Substitutions in a minibinder against an Hpt domain-containing protein

The target is an Hpt domain-containing protein from Micrococcaceae.

Target sequence: MPLVDASILQDLEQELNGSELAVRFAQDYAALWELRYTRLAAAVQSQDRAAALDAIISLKITSKMIGGLRLARLAETLETVIRQGDFGRGQELMERVADHGDRTVEELQVSYIHPEERLGKEPDAPPGC

Starting binder: SEERRRRIEELATEIARRLLRRFFELVEEDLPERYDEEEYERYFRAVQREVRSFARRVLRYLERRLR

Computed backbone of the complex, before any changes:
């Protein structure tokens, strides 16, 4: 049930020669999610095929980079639907896109971006501390 | 300080190159069987945009960290 594949984040760490830049990439992904969603939703609502496809592809490729494969698969479905010109079906998918994106960002933040916060606080914060 | 800035820019460029390679590896895995020049150009532009954006942010981060 995980939305973020940790092995893909490890691949990104190897490519960038360490976790610092990979974590920064993930932080940027999380920080940009709301803006990306808003632009995508506006493009789909206005039936702007070119703008929607640009936003969908950016979402898909960046989601793949951070291991967000479920969101990437949903973006691929949306891409297909919008390429066919079916903005009605595209709009119907947008609630699922929002839900998957919110969950992907939350999981990315909890399980990858903030391991230093957990290490700086004891990992299983005892009750009554 | 101009020498330090040049080294930072070289590092950001190398990072951009590594990201470009990784992005295209992932895109190549999922390219449609039927290939269309307009679709390829849209993907290429998206990859370039994302890599350039991240590289600029890394450049700013390194400049602040080293000042």
């Amino acid at each position: 049930m995980p939305l973020v594949d940790a092995s893909i984040l490890q691949d990104l760490e190897q490519e960038l020669n360490g976790s610092e830049l990979a974590v920064r990439f993930a932080q940027d992904y999380a920080a940009l999610w709301e803006l990306r969603y808003t632009r995508l939703a506006a493009a789909v609502q206005s039936q702007d095929r070119a703008a929607a496809l640009d936003a969908i592809i950016s979402l898909k490729i960046t989601s793949k980079m951070i291991g967000g494969l479920r969101l990437a698969r949903l973006a691929e479905t949306l891409e297909t639907v919008i390429r066919q010109g079916d903005f009605g079906r595209g709009q119907e998918l947008m609630e699922r896109v929002a839900d998957h994106g919110d969950r992907t960002v939350e999981e990315l933040q909890v399980s990858y971006i903030h391991p230093e916060e957990r290490l700086g606080k004891e990992p299983d914060a005892p009750p009554g501390c | 300080s101009e020498e330090r800035r040049r080294r930072i820019e070289e590092l950001a460029t190398e990072i951009a190159r590594r990201l470009l390679r990784r992005f295209f590896e992932l895109v190549e895995e999922d390219l449609p069987e039927r290939y269309d020049e307009e679709e390829y150009e849209r993907y290429f532009r998206a990859v370039q945009r994302e890599v350039r954006s991240f590289a600029r942010r890394v450049l700013r981060y390194l400049e602040r960290r080293l000042r």

Every structure and binding outcome here comes from computation, with no experimental measurement behind it.

The first mutant is R18H+D30Y+Y61F. Binder R18 lies against target E15 and hydrogen-bonds to its backbone, D30 forms a salt bridge with target K64, and Y61 rests on target E20 and R24, hydrogen-bonding to E20. This binder is predicted to stick far less well than the starting design, which remains the current lead. H18 and F61 lose their hydrogen bonds, while Y30 leaves K64 for target K60 and E79. Shedding these polar links together may explain the drop, though the blame cannot be divided.

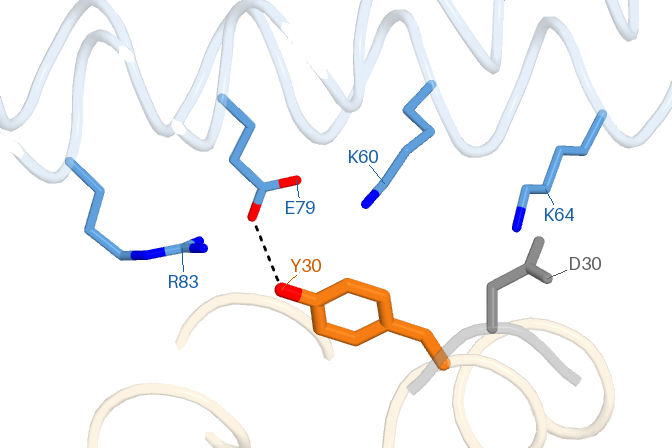
D30Y near target K60, K64, E79 and R83, with the old side chain in gray, the new one in orange and target residues in blue. Each close-up shows one of several predicted models, with close polar atoms joined by dashes; the text follows the consensus of the predictions, so the two can differ.

R18K+F23M changes the same arginine beside target E15, along with the binder phenylalanine that sits among target F25, I61, T62 and M65. Its computed affinity comes out about even with the current lead, and it is not kept. K18 still touches E15 without the backbone hydrogen bond, and M23 retains all but T62. A flexible hydrophobic chain can apparently stand in for the ring in this greasy patch.

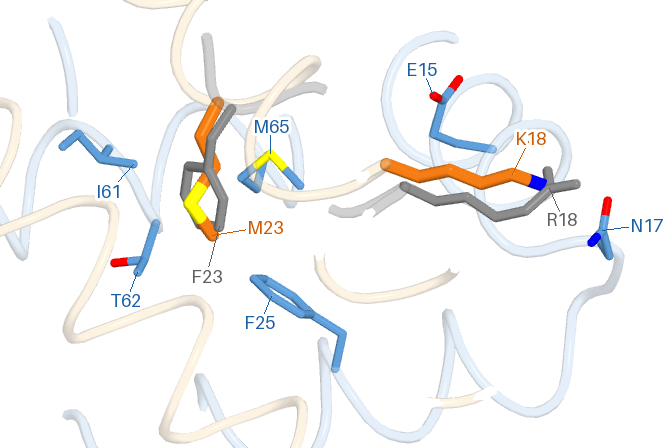
F23M and R18K with target E15, F25, I61, T62 and M65.

In I15L+R49Y, the binder gives up an isoleucine resting on target L21 and an arginine hydrogen-bonded to target S58. If tested, it is expected to come out level with the current lead, which stays. L15 only grazes target L16 and L21, and Y49 finds no lasting partner, so neither original contact seems critical.

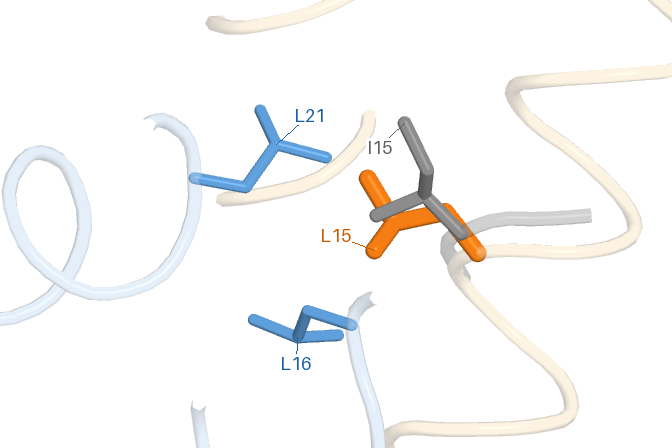
I15L beside target L16 and L21.

L19Q+R57L alters a residue on each helix: binder L19 lies against target L16 and F25, and R57 pairs with target D28. This variant is predicted to bind much more weakly than the current lead. Q19 makes only glancing contacts, and L57 touches target R24 and D28 but cannot form a salt bridge. Putting an amide on a hydrophobic surface and a hydrocarbon beside an acid could each be costly.

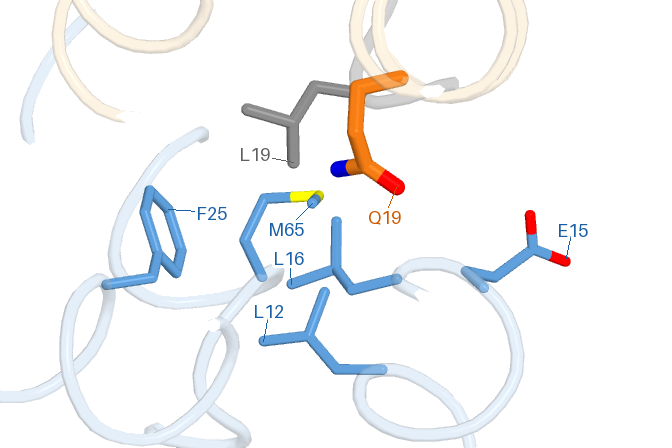
L19Q among target L12, E15, L16, F25 and M65.

Next is Y40V+A46V+Y61M, all on the binder's second helix. Y40 has no stable target contact, A46 only just reaches target I57, S58 and I61, and Y61 engages target E20 and R24. With these substitutions the binder is predicted to hold the target more firmly, and it becomes the current lead. V46 settles against target D54, I57 and S58, whereas V40 stays out of contact and M61 merely brushes the target. Valine filling space left by alanine is the likeliest reason, although it is not tested alone.

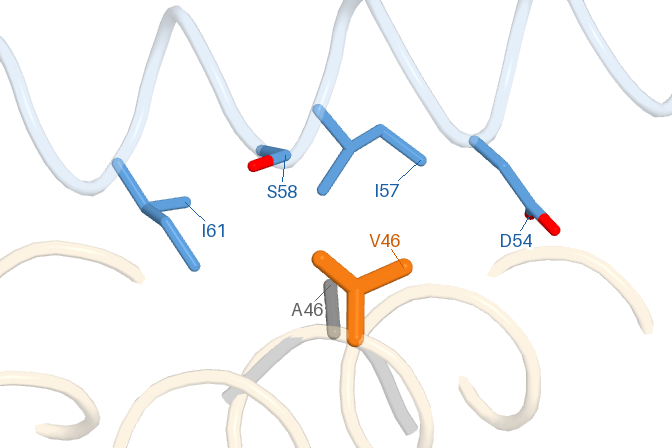
A46V against target D54, I57, S58 and I61.

R21L+E39A+V58A replaces the binder residues that form salt bridges with target E15 and R83, plus a valine touching target L21. Think of it as a predicted downgrade from the current lead. Binder L21 makes no lasting contact, and both alanines scarcely reach their old partners. A new bridge from binder E38 to target R49 apparently cannot make up for these losses.

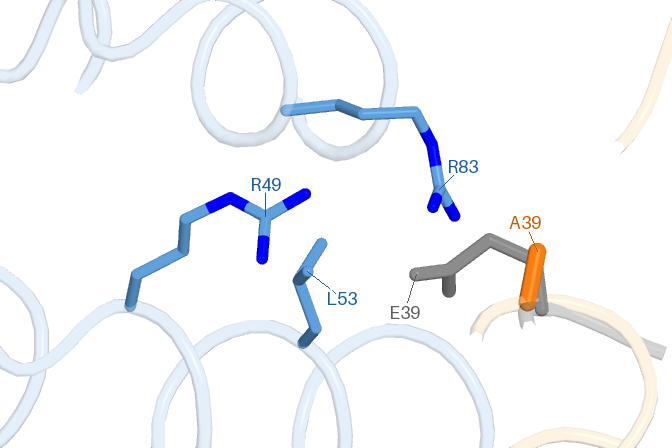
E39A with target R49, L53 and R83.

In I15V+L62W, binder I15 rests on target L21, while L62 has no consistent contact. The mutant is modelled to stick better than the current lead and takes its place. V15 keeps the contact with L21, W62 now reaches that leucine too, and binder R18 gains a salt bridge with target E15. The large indole plausibly helps by covering more of the leucine, though the valine may contribute.

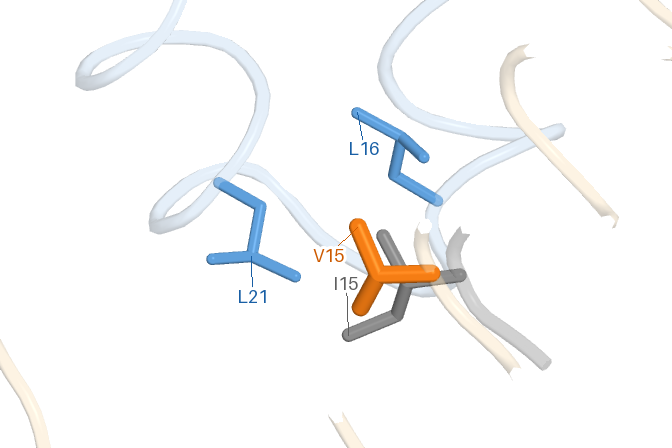
I15V beside target L16 and L21.

D30S+R49Q removes two binder charges, which in the current lead pair with target K64 and D54, respectively. The predicted affinity comes out even, so the lead is unchanged. S30 hydrogen-bonds to K64, perhaps replacing enough of the salt bridge. Q49 leaves the target, as tyrosine did, again suggesting that this position matters little.

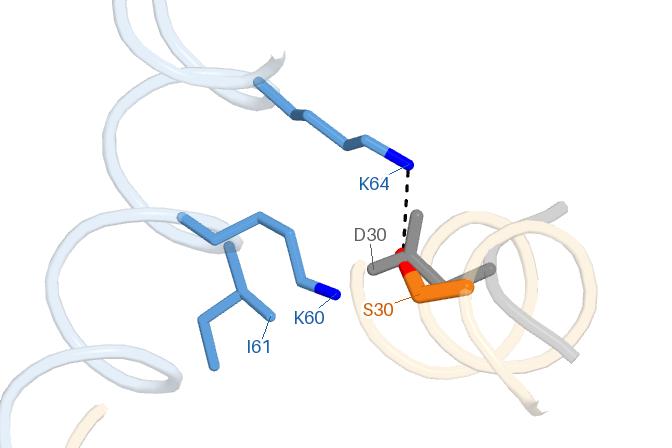
D30S near target K60, I61 and K64.

R18H+R22H+F54W involves binder R18 at target E15, R22, which bridges to target D11 and lies on M65, and F54, which sits on target R24 and F25. If tested, it is expected to fall far behind the current lead. The histidines still touch the target, but the salt bridges to E15 and D11 are gone, and W54 trades R24 for target D28. Histidine is mostly uncharged at neutral pH and probably serves this acidic patch poorly, though the bulkier tryptophan could also be responsible.

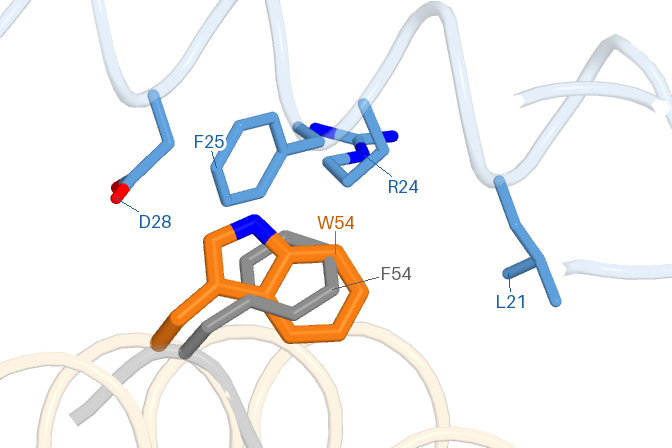
F54W with target L21, R24, F25 and D28.

D30E+P32R changes the binder aspartate paired with target K64 and a nearby proline that has no steady contact. This variant is predicted to bind more strongly than the current lead and is carried forward. E30 bridges to both target K60 and K64, despite approaching target E76. R32 stays off the target, but binder R34 gains a bridge to target E79. Glutamate's extra reach may be the advantage, or replacing proline may let the end of the helix settle differently.

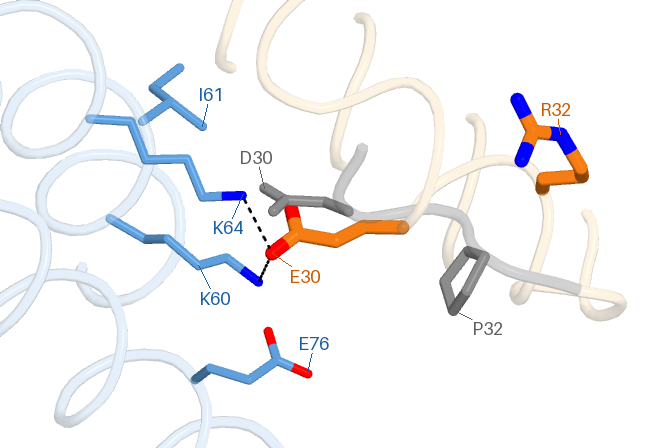
D30E and P32R with target K60, I61, K64 and E76.

V15F+R18E+R22N runs along the binder's first helix, where V15 touches target L21, R18 meets target E15, and R22 contacts target D11, E15 and M65. With these substitutions, the binder is computed to hold on far less firmly than the current lead. F15 shifts to target L16, E18 puts a negative charge beside E15, and N22 barely reaches the target. Binder L19 and F23 also lose target F25, so repulsion and added bulk may be disturbing the packing of the helix.

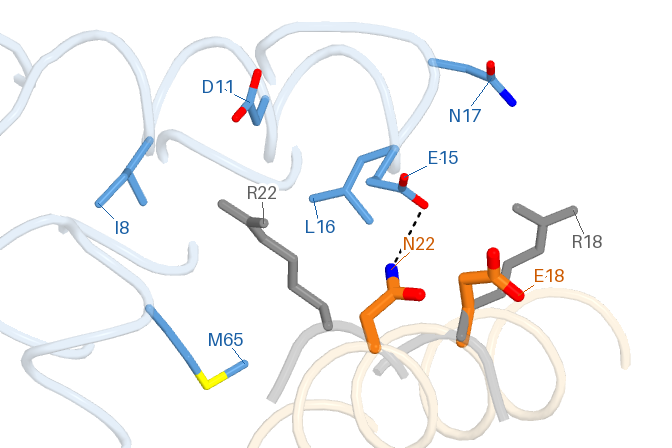
R22N and R18E near target I8, D11, E15, L16 and M65.

V15W+R57Y puts aromatic rings in place of the binder valine on target L21 and the arginine paired with target D28. Count it as a large predicted downgrade from the current lead. W15 spreads over target L16, N17 and L21, while Y57 leaves D28 for target R24. Both mutants with a ring at position 15 fare badly, as do both lacking R57, so crowding and the lost salt bridge are each credible causes.

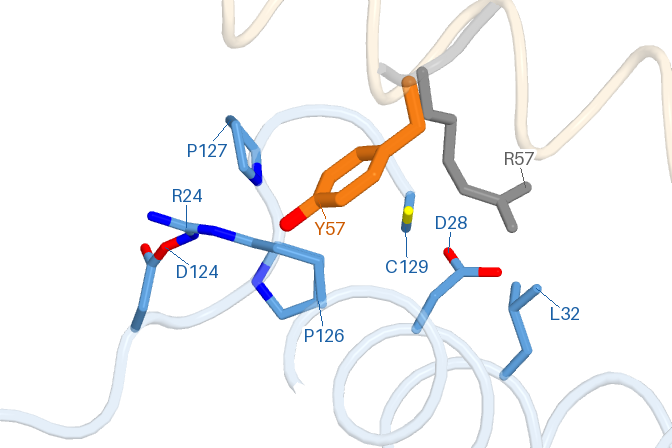
R57Y with target R24, D28 and L32 and the target's C-terminal D124, P126, P127 and C129.

E33R+F44Y changes two binder residues that have no stable hold on the target. It is predicted to stick about as well as the current lead and is not adopted. R33 forms a salt bridge with target E76, while Y44 remains out of contact. The bridge may be too exposed to water to add much, and binder E30 also ends up near the like-charged target E79.

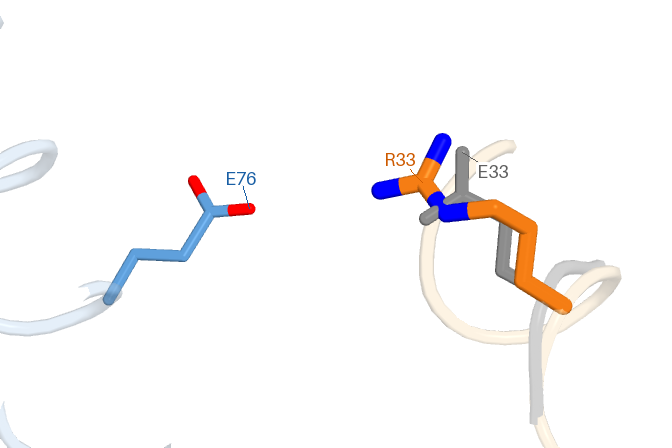
E33R and target E76.

R18I+F23M revisits binder R18, hydrogen-bonded to the backbone of target E15, and F23, in the patch around target F25 and I61. Its modelled affinity comes out even with the current lead, which stands. I18 lies against target E15 and L16, and M23 again keeps F25, I61 and M65. Hydrophobic contact may offset the missing hydrogen bond. Binder R22 also loses its bridge to target D11, so that pair appears dispensable here.

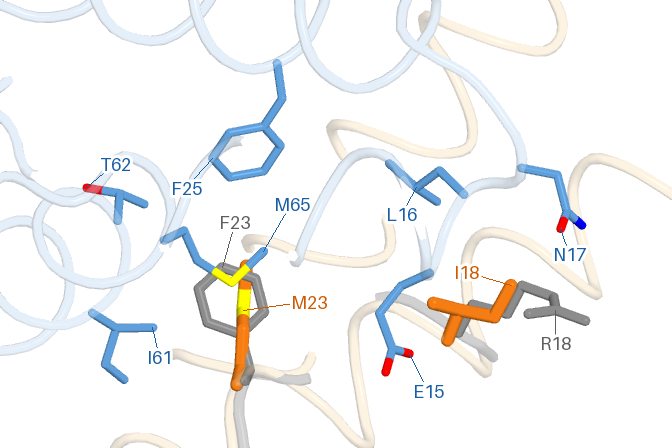
F23M and R18I with target E15, L16, F25, I61, T62 and M65.

In R5A+E33R, neither original binder residue makes lasting contact with the target. If tested, it is expected to finish level with the current lead, so nothing is carried forward. A5 stays clear, and this time R33 only skims target E76, which suggests that the earlier bridge is a loose one.

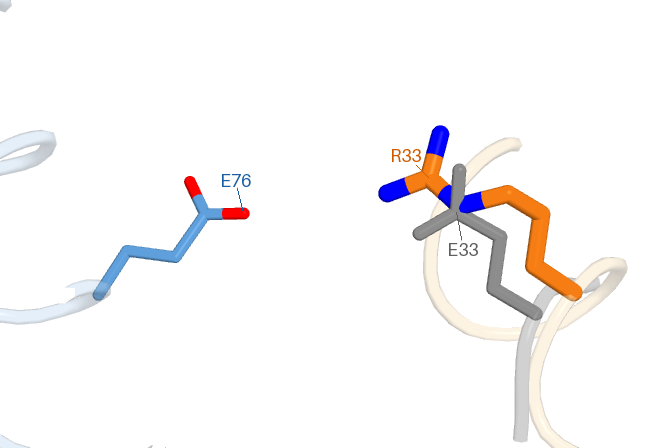
E33R beside target E76.

V46A+V58N replaces two binder valines, one on target D54, I57 and S58 and the other on target L21. The variant is predicted to bind more weakly than the current lead. A46 retains only I57, and polar N58 just grazes target L21, R24 and D28. This fits the earlier gain with V46 and the earlier loss with A58, suggesting that snug nonpolar contact matters at one or both sites.

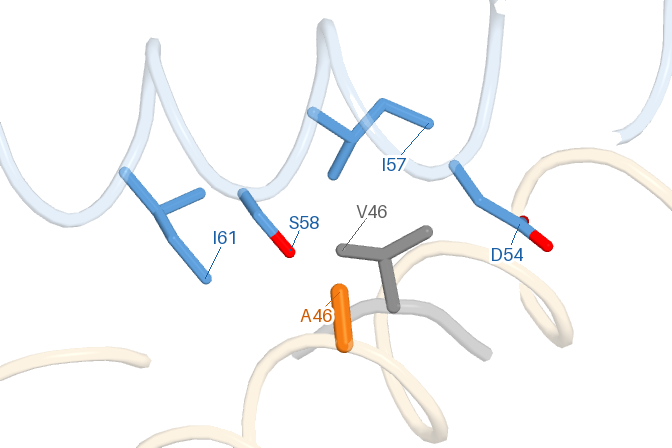
V46A against target D54, I57, S58 and I61.

R18I+F23M+E25R combines the substitutions facing target E15 and the F25 patch with a charge reversal at binder E25, which lies near the like-charged E15. The binder is predicted to hold the target about as firmly as the current lead, which is retained. I18 touches E15, M23 sits as before, and R25 has no steady partner. Since R18I+F23M is also neutral, relieving this repulsion seems to gain little. Binder R21 and R22 lose their salt bridges, though R22 finds other contacts at target I8, D11 and L12.

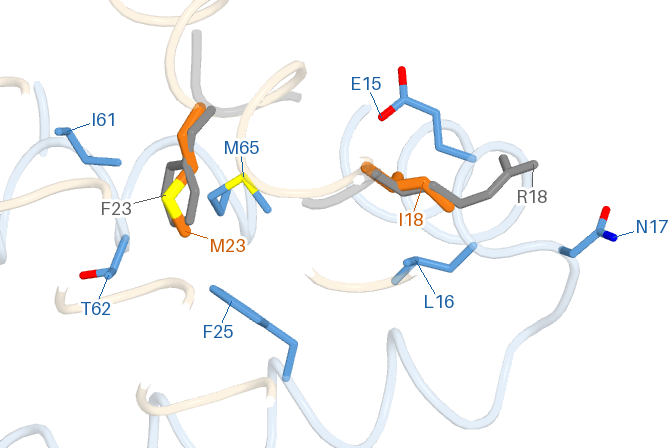
F23M and R18I among target E15, L16, F25, I61, T62 and M65.

R18I+R21S+R42W removes three binder arginines: R18 touches target E15, R21 forms a salt bridge with it, and R42 lies along target L53 and I57 while pairing with D54. Think of this as a predicted step down from the current lead. I18 contacts target E15 and L16, S21 loses touch, and W42 covers much the same surface as arginine, with only a hydrogen bond to D54. R18I is tolerated in other mutants, so suspicion falls on the charges lost at positions 21 and 42.

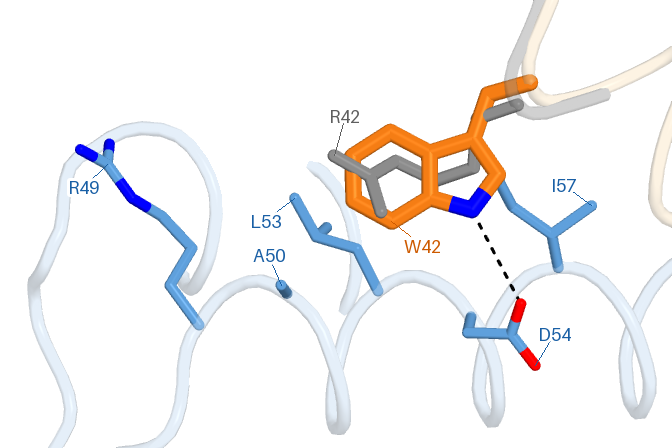
R42W with target R49, A50, L53, D54 and I57.

The best design overall carries I15V+D30E+P32R+Y40V+A46V+Y61M+L62W. It is predicted to bind far better than the start, and its interface is modelled with confidence.

Final binder: SEERRRRIEELATEVARRLLRRFFELVEEELRERYDEEEVERYFRVVQREVRSFARRVLRMWERRLR

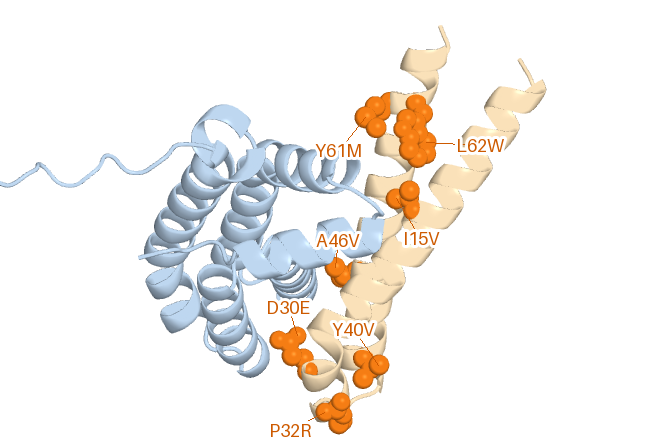
The whole final complex, with the target in pale blue, the binder in pale orange and side chains that differ from the start as orange spheres.

The predictions favor a binder that covers the target's hydrophobic patches with well-fitted nonpolar side chains, although the substitutions come in groups and individual roles remain inferences. Binder L19, F23, L26, V27, V47 and F54 cover the surface around target F25, I61 and M65, with methionine also acceptable at 23. Valine suits position 46, against target I57 and S58. Target L21 is best served by a modest aliphatic residue at binder position 15, valine at 58 and tryptophan at 62.

Around that core, the predictions favor complementary charge: binder E30 between target K60 and K64, E39 at target R83, R42 at target D54, R57 at target D28, and arginines at 18, 21 and 22 facing target D11 and E15. Some of these bridges can be spared, and position 18 also accepts lysine or isoleucine, while substitutions at 5, 25, 33, 44 and 49 make little predicted difference. What the predictions discourage is an aromatic ring at 15 or 30, histidine or an acid at 18, a polar residue at 19 or 58, trimming 46 or 58 to alanine, and giving up R57 or stripping several interface charges at once.